A binding site made mostly of helix offers few free backbone groups, so a binder has to work largely with side chains, covering the greasy ones while finding partners for the charged ones that lose their water. That was the problem posed here by the chromosomal replication initiator protein DnaA from Listeria, and the binder was a nanobody. All structures and outcomes below were computed, and none was measured.

Target sequence: MQSIEAIWQEALQVVKKNMSKPSYDTWMKSTTAHSLEGNHFIISAPNNFVRDWLEKSYTQFIATILQEITGNTYDVQFIDGEQEEKFEYVTPKNI

Starting nanobody: DVQLQASGGGSVQAGGSLRLSCVASQNIDDFVVLGWYRQVPGSQRERVALIILDKLKYAGSVEGRFTISRDNAKNSIYLQMNNLKPEDSAVYYCRAIDFNDYWGQGTQVTVSS

Predicted starting complex, target first:
Amino acid sequence: MQSIEAIWQEALQVVKKNMSKPSYDTWMKSTTAHSLEGNHFIISAPNNFVRDWLEKSYTQFIATILQEITGNTYDVQFIDGEQEEKFEYVTPKNI
Amino acid sequence: DVQLQASGGGSVQAGGSLRLSCVASQNIDDFVVLGWYRQVPGSQRERVALIILDKLKYAGSVEGRFTISRDNAKNSIYLQMNNLKPEDSAVYYCRAIDFNDYWGQGTQVTVSS
């Protein structure tokens, strides 16, 4: 069983092949795996602009890649890592 | 637009072998996932064998009997199926994923006991 960060790094290698280097460096390079809670695979983006772009543009592709890497189906979510650092004591209702 | 053409299916007796082929209309180096899936009527498609970048993955039920491979010069992926069993009977589909998700039309494999 791989850690969630190891799974995410494998997914990033897949995504990197499908992007130009400038696009990868802008949108994907600084992302990290935040948590896996049930079937929710949560990915931290460096700021809200990257989070919004990933959510709109890459949610389904990333979900597909994670499914093929792991064999499990995930609900992929992106969060803003800057906001998380400000709110690290906020307890989500369901997690 | 990407076209995938699957072929090589047929009828064999249990213990026999078949080799499936899937030809892409574009360079298969462009895809990040290549694979074979299968489906019997009334069931969902199930994974059989995958190439994810340079890693190979197999369903447990086919490991040791099936081999996925690729030939970039021919824009093709293959599934060598050995020691076939009746439960391997299905329509086999090739799949390729880049940012988009592409499926071949399928090829029927029938294994009789």

Residues are numbered sequentially along each chain, not by an antibody scheme, and every change was made in the nanobody. In the starting model, the target's Glu68 was surrounded by the binder's Tyr37, Arg47, Leu50 and Arg95. The target's Val14, Lys17 and Asn18 faced parts of the three CDR loops, while its Tyr58 and Phe61 met CDR3. This nanobody was the first working design, and each variant was built on, and compared with, the working design of the moment.

The predicted verdict on I52F/D98A/F99I was greatly reduced binding. Ile52 in CDR2 had rested against the target's Glu68 and Ile69. In CDR3, Asp98 had made a backbone hydrogen bond to the target's Asn18, and Phe99 had covered its Tyr58 and Phe61. The variant could not be placed reliably on the target. Crowding at 52 or loss of the ring at 99 might have been responsible, but the changes could not be separated.

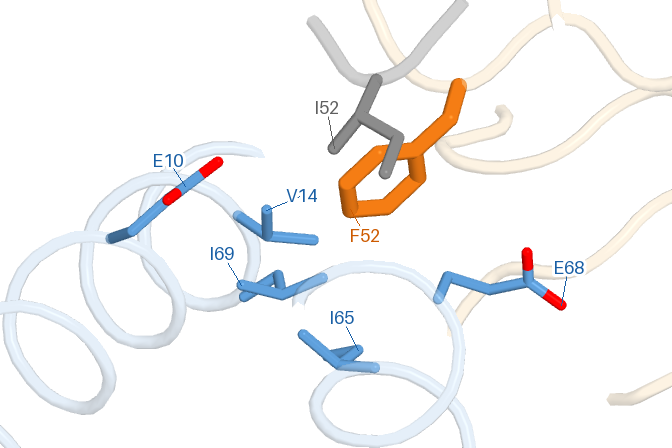
I52F near the target's Glu68 and Ile69, with the old side chain gray, the new one orange and target residues blue. Only one of the repeated predictions is pictured each time, with dashes for its possible hydrogen bonds; the text goes by what most predictions agree on, which may be fewer bonds.

For D29L/V32P/I97L, the computed binding call was a loss. In CDR1, Leu29 gave up the backbone hydrogen bond from Asp29 to the target's Lys17. Pro32 touched the target's Val14 and Asn18, where valine had touched Val14, Lys17 and Phe61, and Leu97 in CDR3 moved from Phe61 to Thr64 and Ile65. The binder's Lys55 also lost its salt bridge to Glu10, and Asp98 its bond to Asn18. The new nonpolar contacts apparently did not repay the polar ones lost.

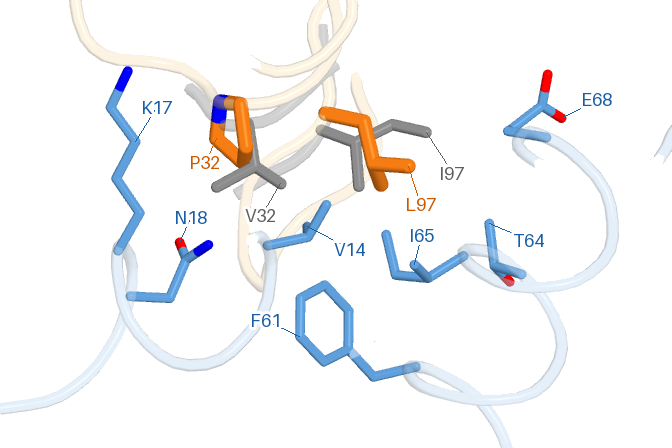
V32P and I97L beside the target's Val14, Lys17, Asn18, Phe61, Thr64 and Ile65.

Compared with the working design, the binder carrying I97S/D98T/F99L showed a large loss of predicted affinity. No trustworthy model of the complex emerged. Ile97 and Phe99 had both leaned on the target's Phe61, with Asp98 bonded to Asn18 between them, so this stretch of CDR3 had plausibly lost too much nonpolar surface.

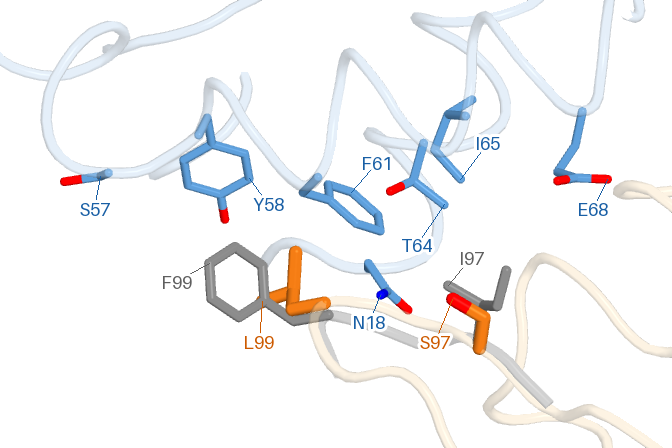
F99L and I97S, overlaid on the earlier design's pose, near the target's Tyr58, Phe61 and Thr64.

F31N/F99L appeared to compromise modelled binding severely. Again the binding mode was left uncertain. Phe31 in CDR1 had only grazed the target's Lys17, whereas Phe99 had lain against Tyr58 and Phe61. That cast suspicion on position 99, although Phe31 might have been supporting its own loop.

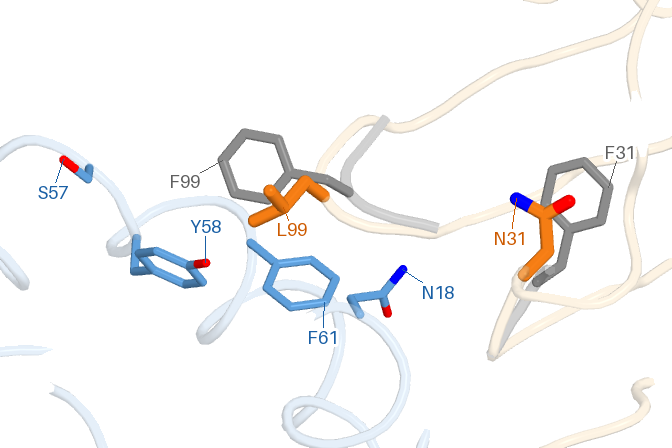
F99L and F31N, with the target's Asn18, Ser57, Tyr58 and Phe61.

F99T made predicted binding weaker. Threonine touched the target's Asn18 but reached neither Tyr58 nor Phe61. The binder's Arg47 and Ile97 picked up contacts with Gly71 and Thr64, while the Lys55 salt bridge and the Asp98 hydrogen bond disappeared. As a lone change, this was direct evidence that position 99 mattered, probably because a broad, flat ring could cover the target's aromatic pair and a short side chain could not.

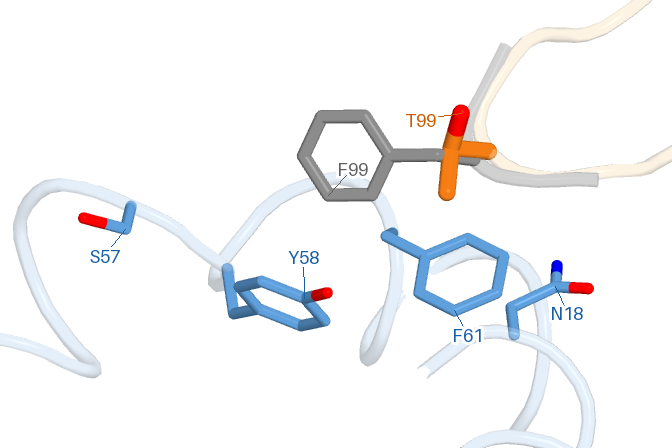
F99T beside the target's Asn18, Tyr58 and Phe61.

Following L50H/D98Q, the modelled complex was about equally stable. His50 in CDR2 kept leucine's contact with the target's Glu68 and added a hydrogen bond, and the binder's Val33 also came against Glu68. Gln98 preserved the bond to Asn18, as a different side chain can when the backbone does the bonding. The extra bond at 50 may have merely repaid the cost of displacing water. The working design stayed as it was.

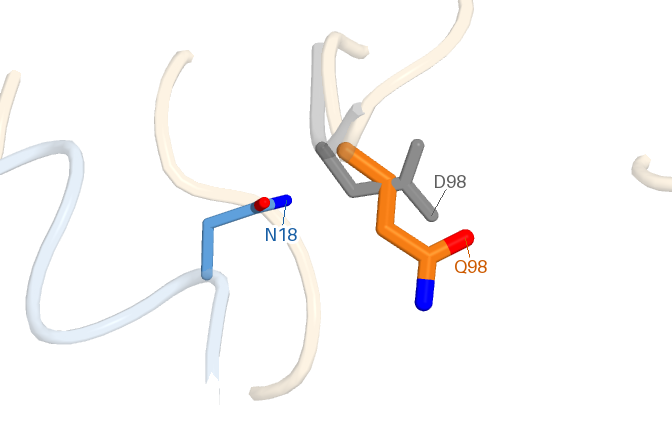
D98Q next to the target's Asn18.

The verdict on V32P/L50N/D98N was improved predicted binding. Where Leu50 had offered only a hydrocarbon surface, Asn50 hydrogen-bonded to both the side chain and the backbone of the target's Glu68. Pro32 kept Val14 and Lys17 but left Phe61, and Asn98 only brushed Asn18 and Phe61. The binder's Val33 and Ile97 settled against Glu68, the latter leaving Phe61. Lys57 replaced Lys55 as the partner of the target's Glu10, and Arg47 lost its salt bridge to Glu68. A small amide suited to the glutamate was an attractive explanation, but credit belonged to the set, which became the working design.

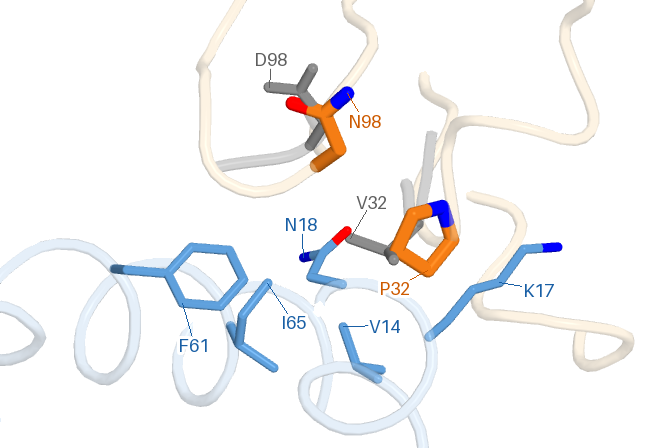
V32P and D98N near the target's Val14, Lys17, Asn18 and Phe61.

The computed binding call for R95S was a loss. Arg95 in CDR3 had formed a salt bridge with the target's Glu68, and serine made no lasting contact with the target. A carboxylate enclosed by a binder generally benefits from a nearby positive charge, and this one had probably been left without enough compensation.

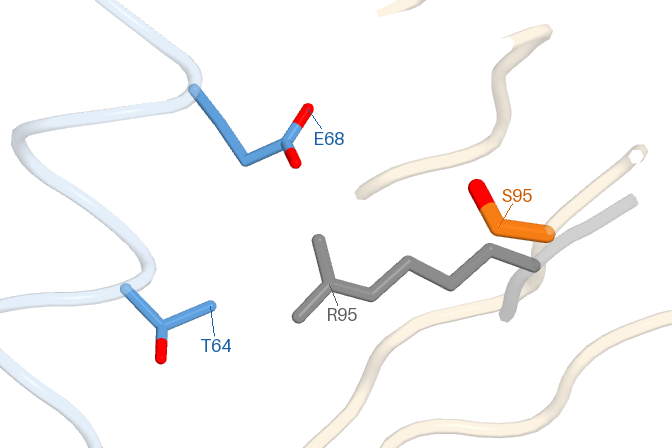
R95S with the target's Thr64 and Glu68.

Relative to the working design, the binder carrying L53D showed a steep loss of predicted affinity. Leu53 in CDR2 had lain across the target's Gln13, Val14 and Lys17. Aspartate formed a salt bridge with Lys17 but abandoned the other two, and the binder's Asp29 lost its backbone bond to that lysine. Pairing charges near solvent often earns little, and here it seemed a poor exchange for leucine's snug nonpolar fit.

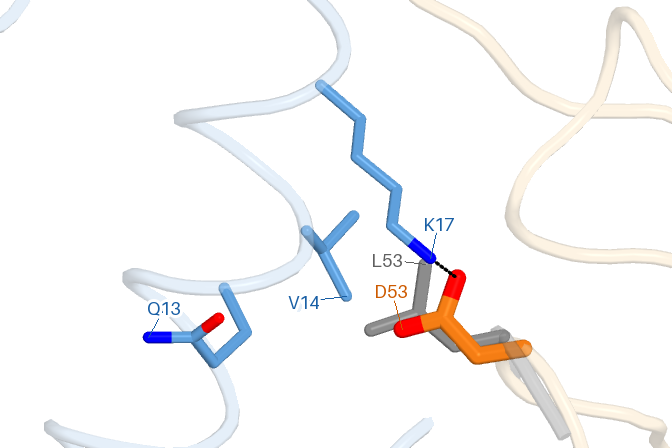
L53D facing the target's Gln13, Val14 and Lys17.

L53Y/F99D appeared, in the predictions, to compromise binding badly. Tyr53 retained only the contact with the target's Lys17, and the Asp29 bond vanished again. Asp99 barely reached Asn18 and Phe61 and no longer covered Tyr58. Either change could have hurt, since a bulky ring did not reproduce leucine's fit and a carboxylate was a poor match for an aromatic surface.

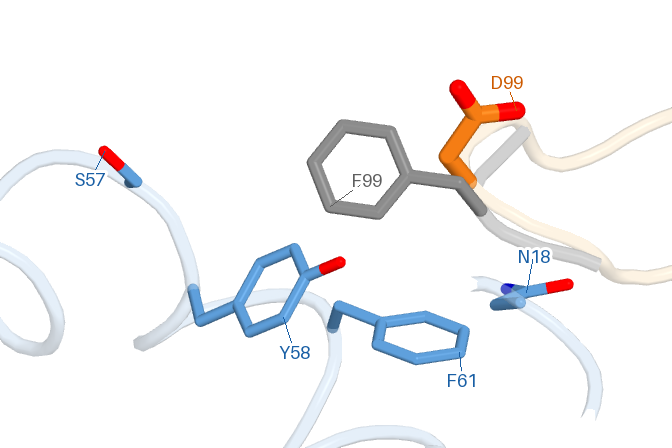
F99D near the target's Asn18, Tyr58 and Phe61.

N50Q/R95F made computed binding much weaker. The prediction yielded no dependable arrangement of the two proteins. Both original residues had engaged the target's Glu68, Asn50 through hydrogen bonds and Arg95 through charge. Lengthening the amide while replacing the cation with a ring probably left that glutamate poorly served.

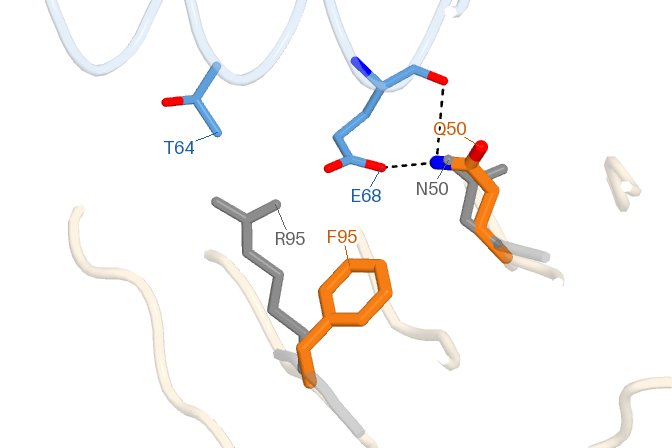
N50Q and R95F around the target's Glu68, with Thr64 nearby.

Following V33I/F99Y, the complex was predicted to be more stable. Val33 in CDR1 had touched only the target's Glu68, but isoleucine, one carbon larger, also reached Val14 and Ile65. Tyr99 kept the ring against Tyr58 and Phe61, hydrogen-bonded to the backbone of the target's Ser57, presumably through its hydroxyl, and made a backbone hydrogen bond to Asn18. Each change extended the existing contacts, so both may have contributed. The pair was carried into the working design.

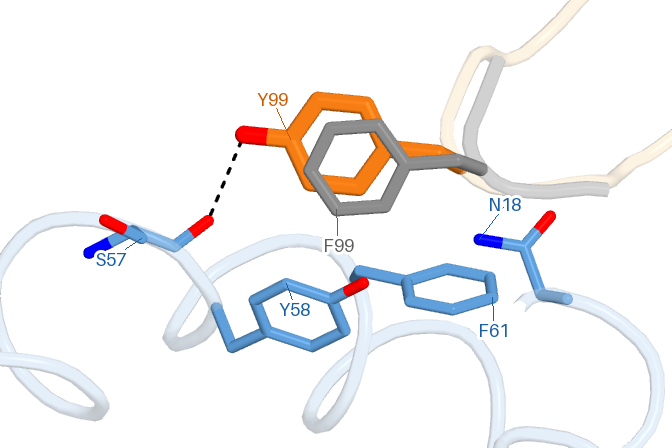
F99Y among the target's Asn18, Ser57, Tyr58 and Phe61.

The modelled verdict on I33F/D101Q was sharply reduced binding. Phe33 touched the same target residues as isoleucine, namely Val14, Ile65 and Glu68. Gln101 in CDR3 gained a hydrogen bond to Thr64, where aspartate had had no stable partner. These contacts did not explain the outcome, though the ring may have been too large for its space.

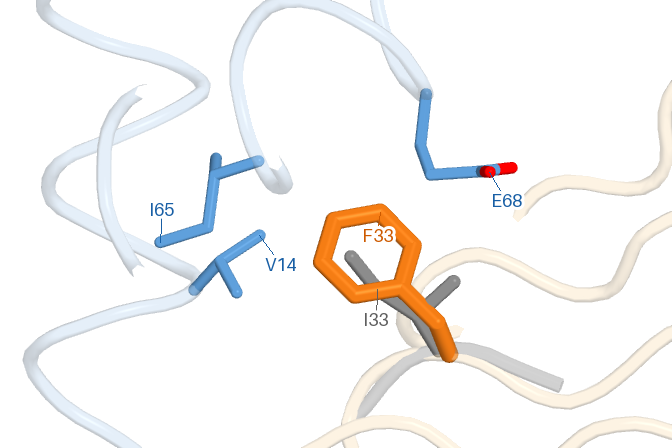
I33F against the target's Val14, Ile65 and Glu68.

For D101S, the predicted binding call was a gain. Neither aspartate nor serine held a persistent contact with the target. Elsewhere, the binder's Tyr37 came to rest against Glu68, and Lys57 lost a hydrogen bond to the backbone of Ile69. The contacts offered no clear cause; removing a negative charge may have eased the approach to an acidic site or altered the loop. Ser101 joined the working design.

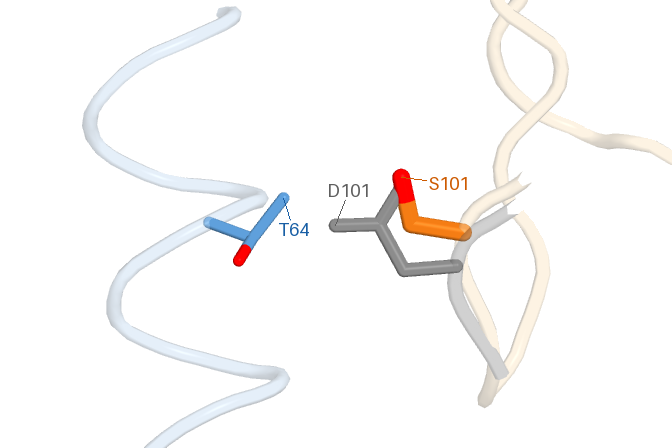
D101S with the target's Thr64.

Against this working design, the binder carrying P32V/I33V/N98D showed a loss of computed affinity. All three positions had returned to their starting residues. Pro32 had by now touched the target's Val14, Lys17 and Asn18, but valine kept only Val14. Val33 fell short of Val14 and Ile65, and Asp29 lost its bond to Lys17. Asp98 recovered the backbone bond to Asn18, and Ile97 regained Phe61, yet these apparently did not offset the looser fit of CDR1.

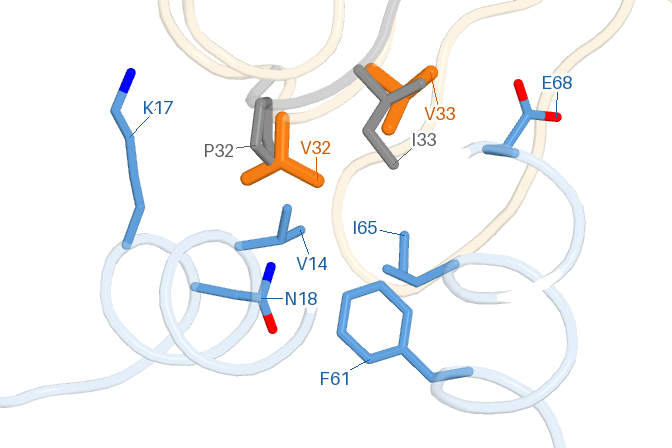
P32V and I33V near the target's Val14, Lys17, Asn18, Ile65 and Glu68.

P32W/I33K/K55H appeared to compromise predicted binding heavily. Trp32 added the target's Phe61 and Ile65 to proline's contacts and hydrogen-bonded to Asn18. Lys33 traded nonpolar contacts for a salt bridge with Glu68. His55 bonded to Glu10, which lysine had scarcely touched, and lay against it and Ile69. However, the whole binder shifted, and the framework residues Tyr37 and Arg47 lost their hydrogen bonds to Glu68 and its backbone, respectively. The new contacts seemed to have come at the expense of the overall seating.

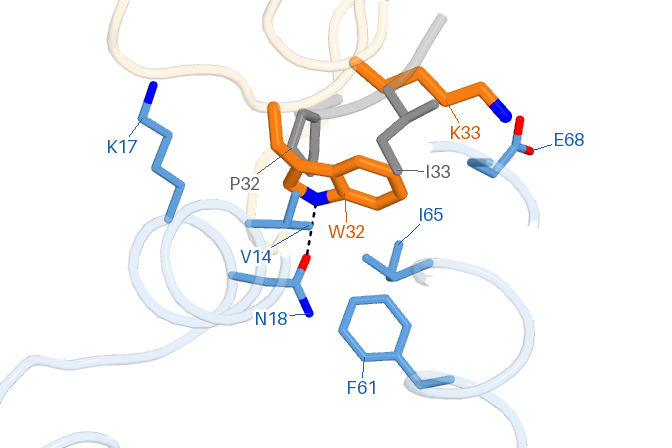
P32W and I33K with the target's Val14, Asn18, Phe61, Ile65 and Glu68.

I52T/I97V/N98D made modelled binding weaker. Thr52 merely skimmed the target surface, where isoleucine had pressed on Glu68 and Ile69. Val97 kept Thr64 but lost Glu68, and Asp98 remained as marginal as asparagine. Shrinking both isoleucines probably loosened the nonpolar wall around the glutamate.

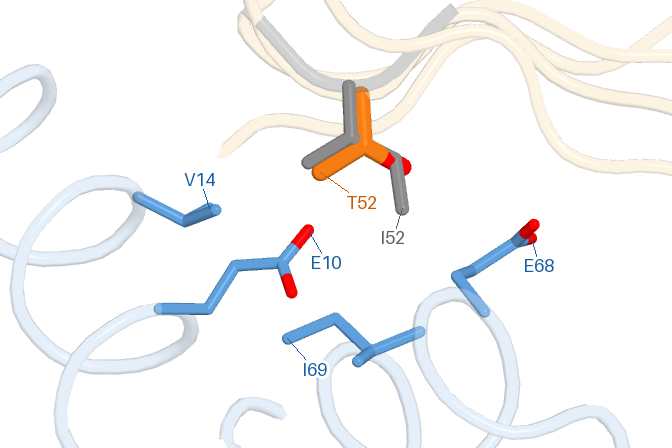
I52T near the target's Glu10, Val14, Glu68 and Ile69.

Following N50L/I97L, the computed complex was less stable. Leu50 touched the target's Glu68 but could not make asparagine's hydrogen bonds, and Leu97 kept Thr64 while losing Glu68. The binder's Arg47 exchanged its bond to the Glu68 backbone for a salt bridge, and Lys57 regained the backbone of Ile69. Meanwhile Ile33 left Ile65 and Ile52 left Glu68. The result was consistent with a role for Asn50, though the change at 97 could have shared the blame.

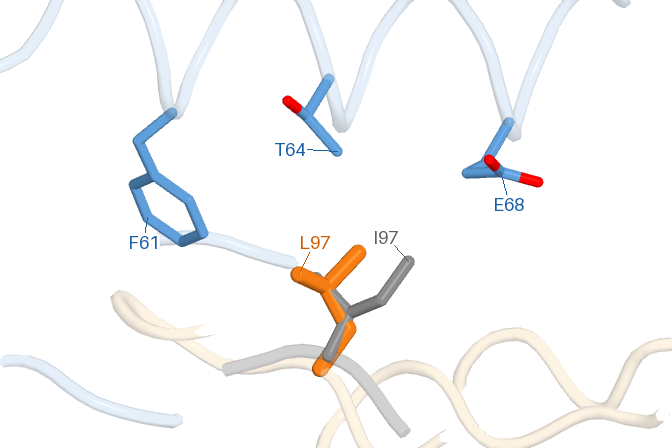
I97L beside the target's Phe61, Thr64 and Glu68.

The predicted verdict on I33F alone was greatly reduced binding. Isoleucine had fitted between the target's Val14, Ile65 and Glu68, and with phenylalanine no credible complex was obtained. The ring was therefore harmful without Gln101, which supported the inference that this space was too tight for it.

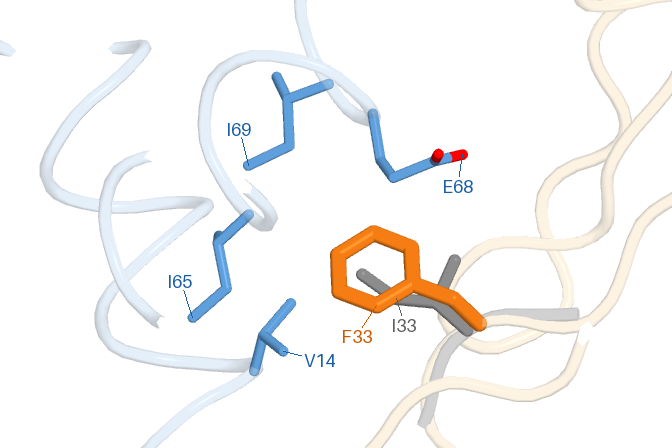
I33F among the target's Val14, Ile65, Glu68 and Ile69.

The best design overall carried V32P/V33I/L50N/D98N/F99Y/D101S. It was predicted to bind far better than the starting nanobody, and its interface was modelled with confidence.

Final sequence: DVQLQASGGGSVQAGGSLRLSCVASQNIDDFPILGWYRQVPGSQRERVANIILDKLKYAGSVEGRFTISRDNAKNSIYLQMNNLKPEDSAVYYCRAINYNSYWGQGTQVTVSS

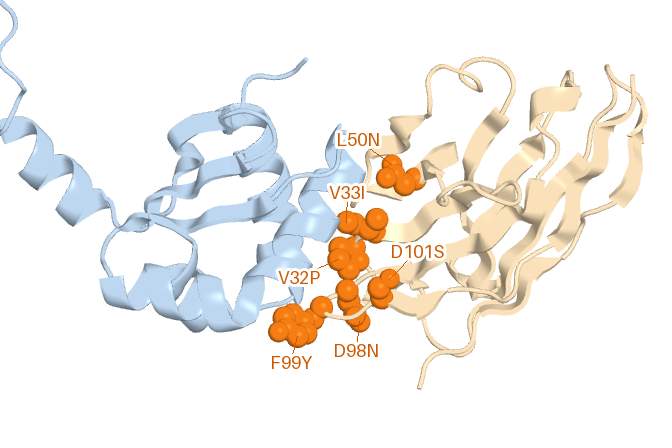
The whole final complex, with the target pale blue, the binder pale orange and side chains that differ from the start as orange spheres.

Taken together, the predictions favored a binder that enclosed the target's Glu68 with both polar partners and close-fitting hydrocarbon. Arg95 supplied the positive charge, Asn50, Tyr37 and Arg47 supplied hydrogen bonds, and Ile52 and Ile97 lined the sides. The target's Tyr58 and Phe61 called for an aromatic ring at binder position 99, with tyrosine also reaching the Ser57 backbone. Around the target's Val14, the models favored moderate nonpolar residues, namely Pro32, Ile33 and Leu53, with Asp29 bonded to the neighboring Lys17 and the binder's Lys57 paired with Glu10. Serine was preferred to aspartate at 101, for reasons that remained unclear.

The predictions argued against a phenyl ring at 33, an acid at 53, removal of the charge at 95 and a small side chain at 99. They also warned against accepting a new salt bridge or hydrogen bond at the cost of an established nonpolar fit.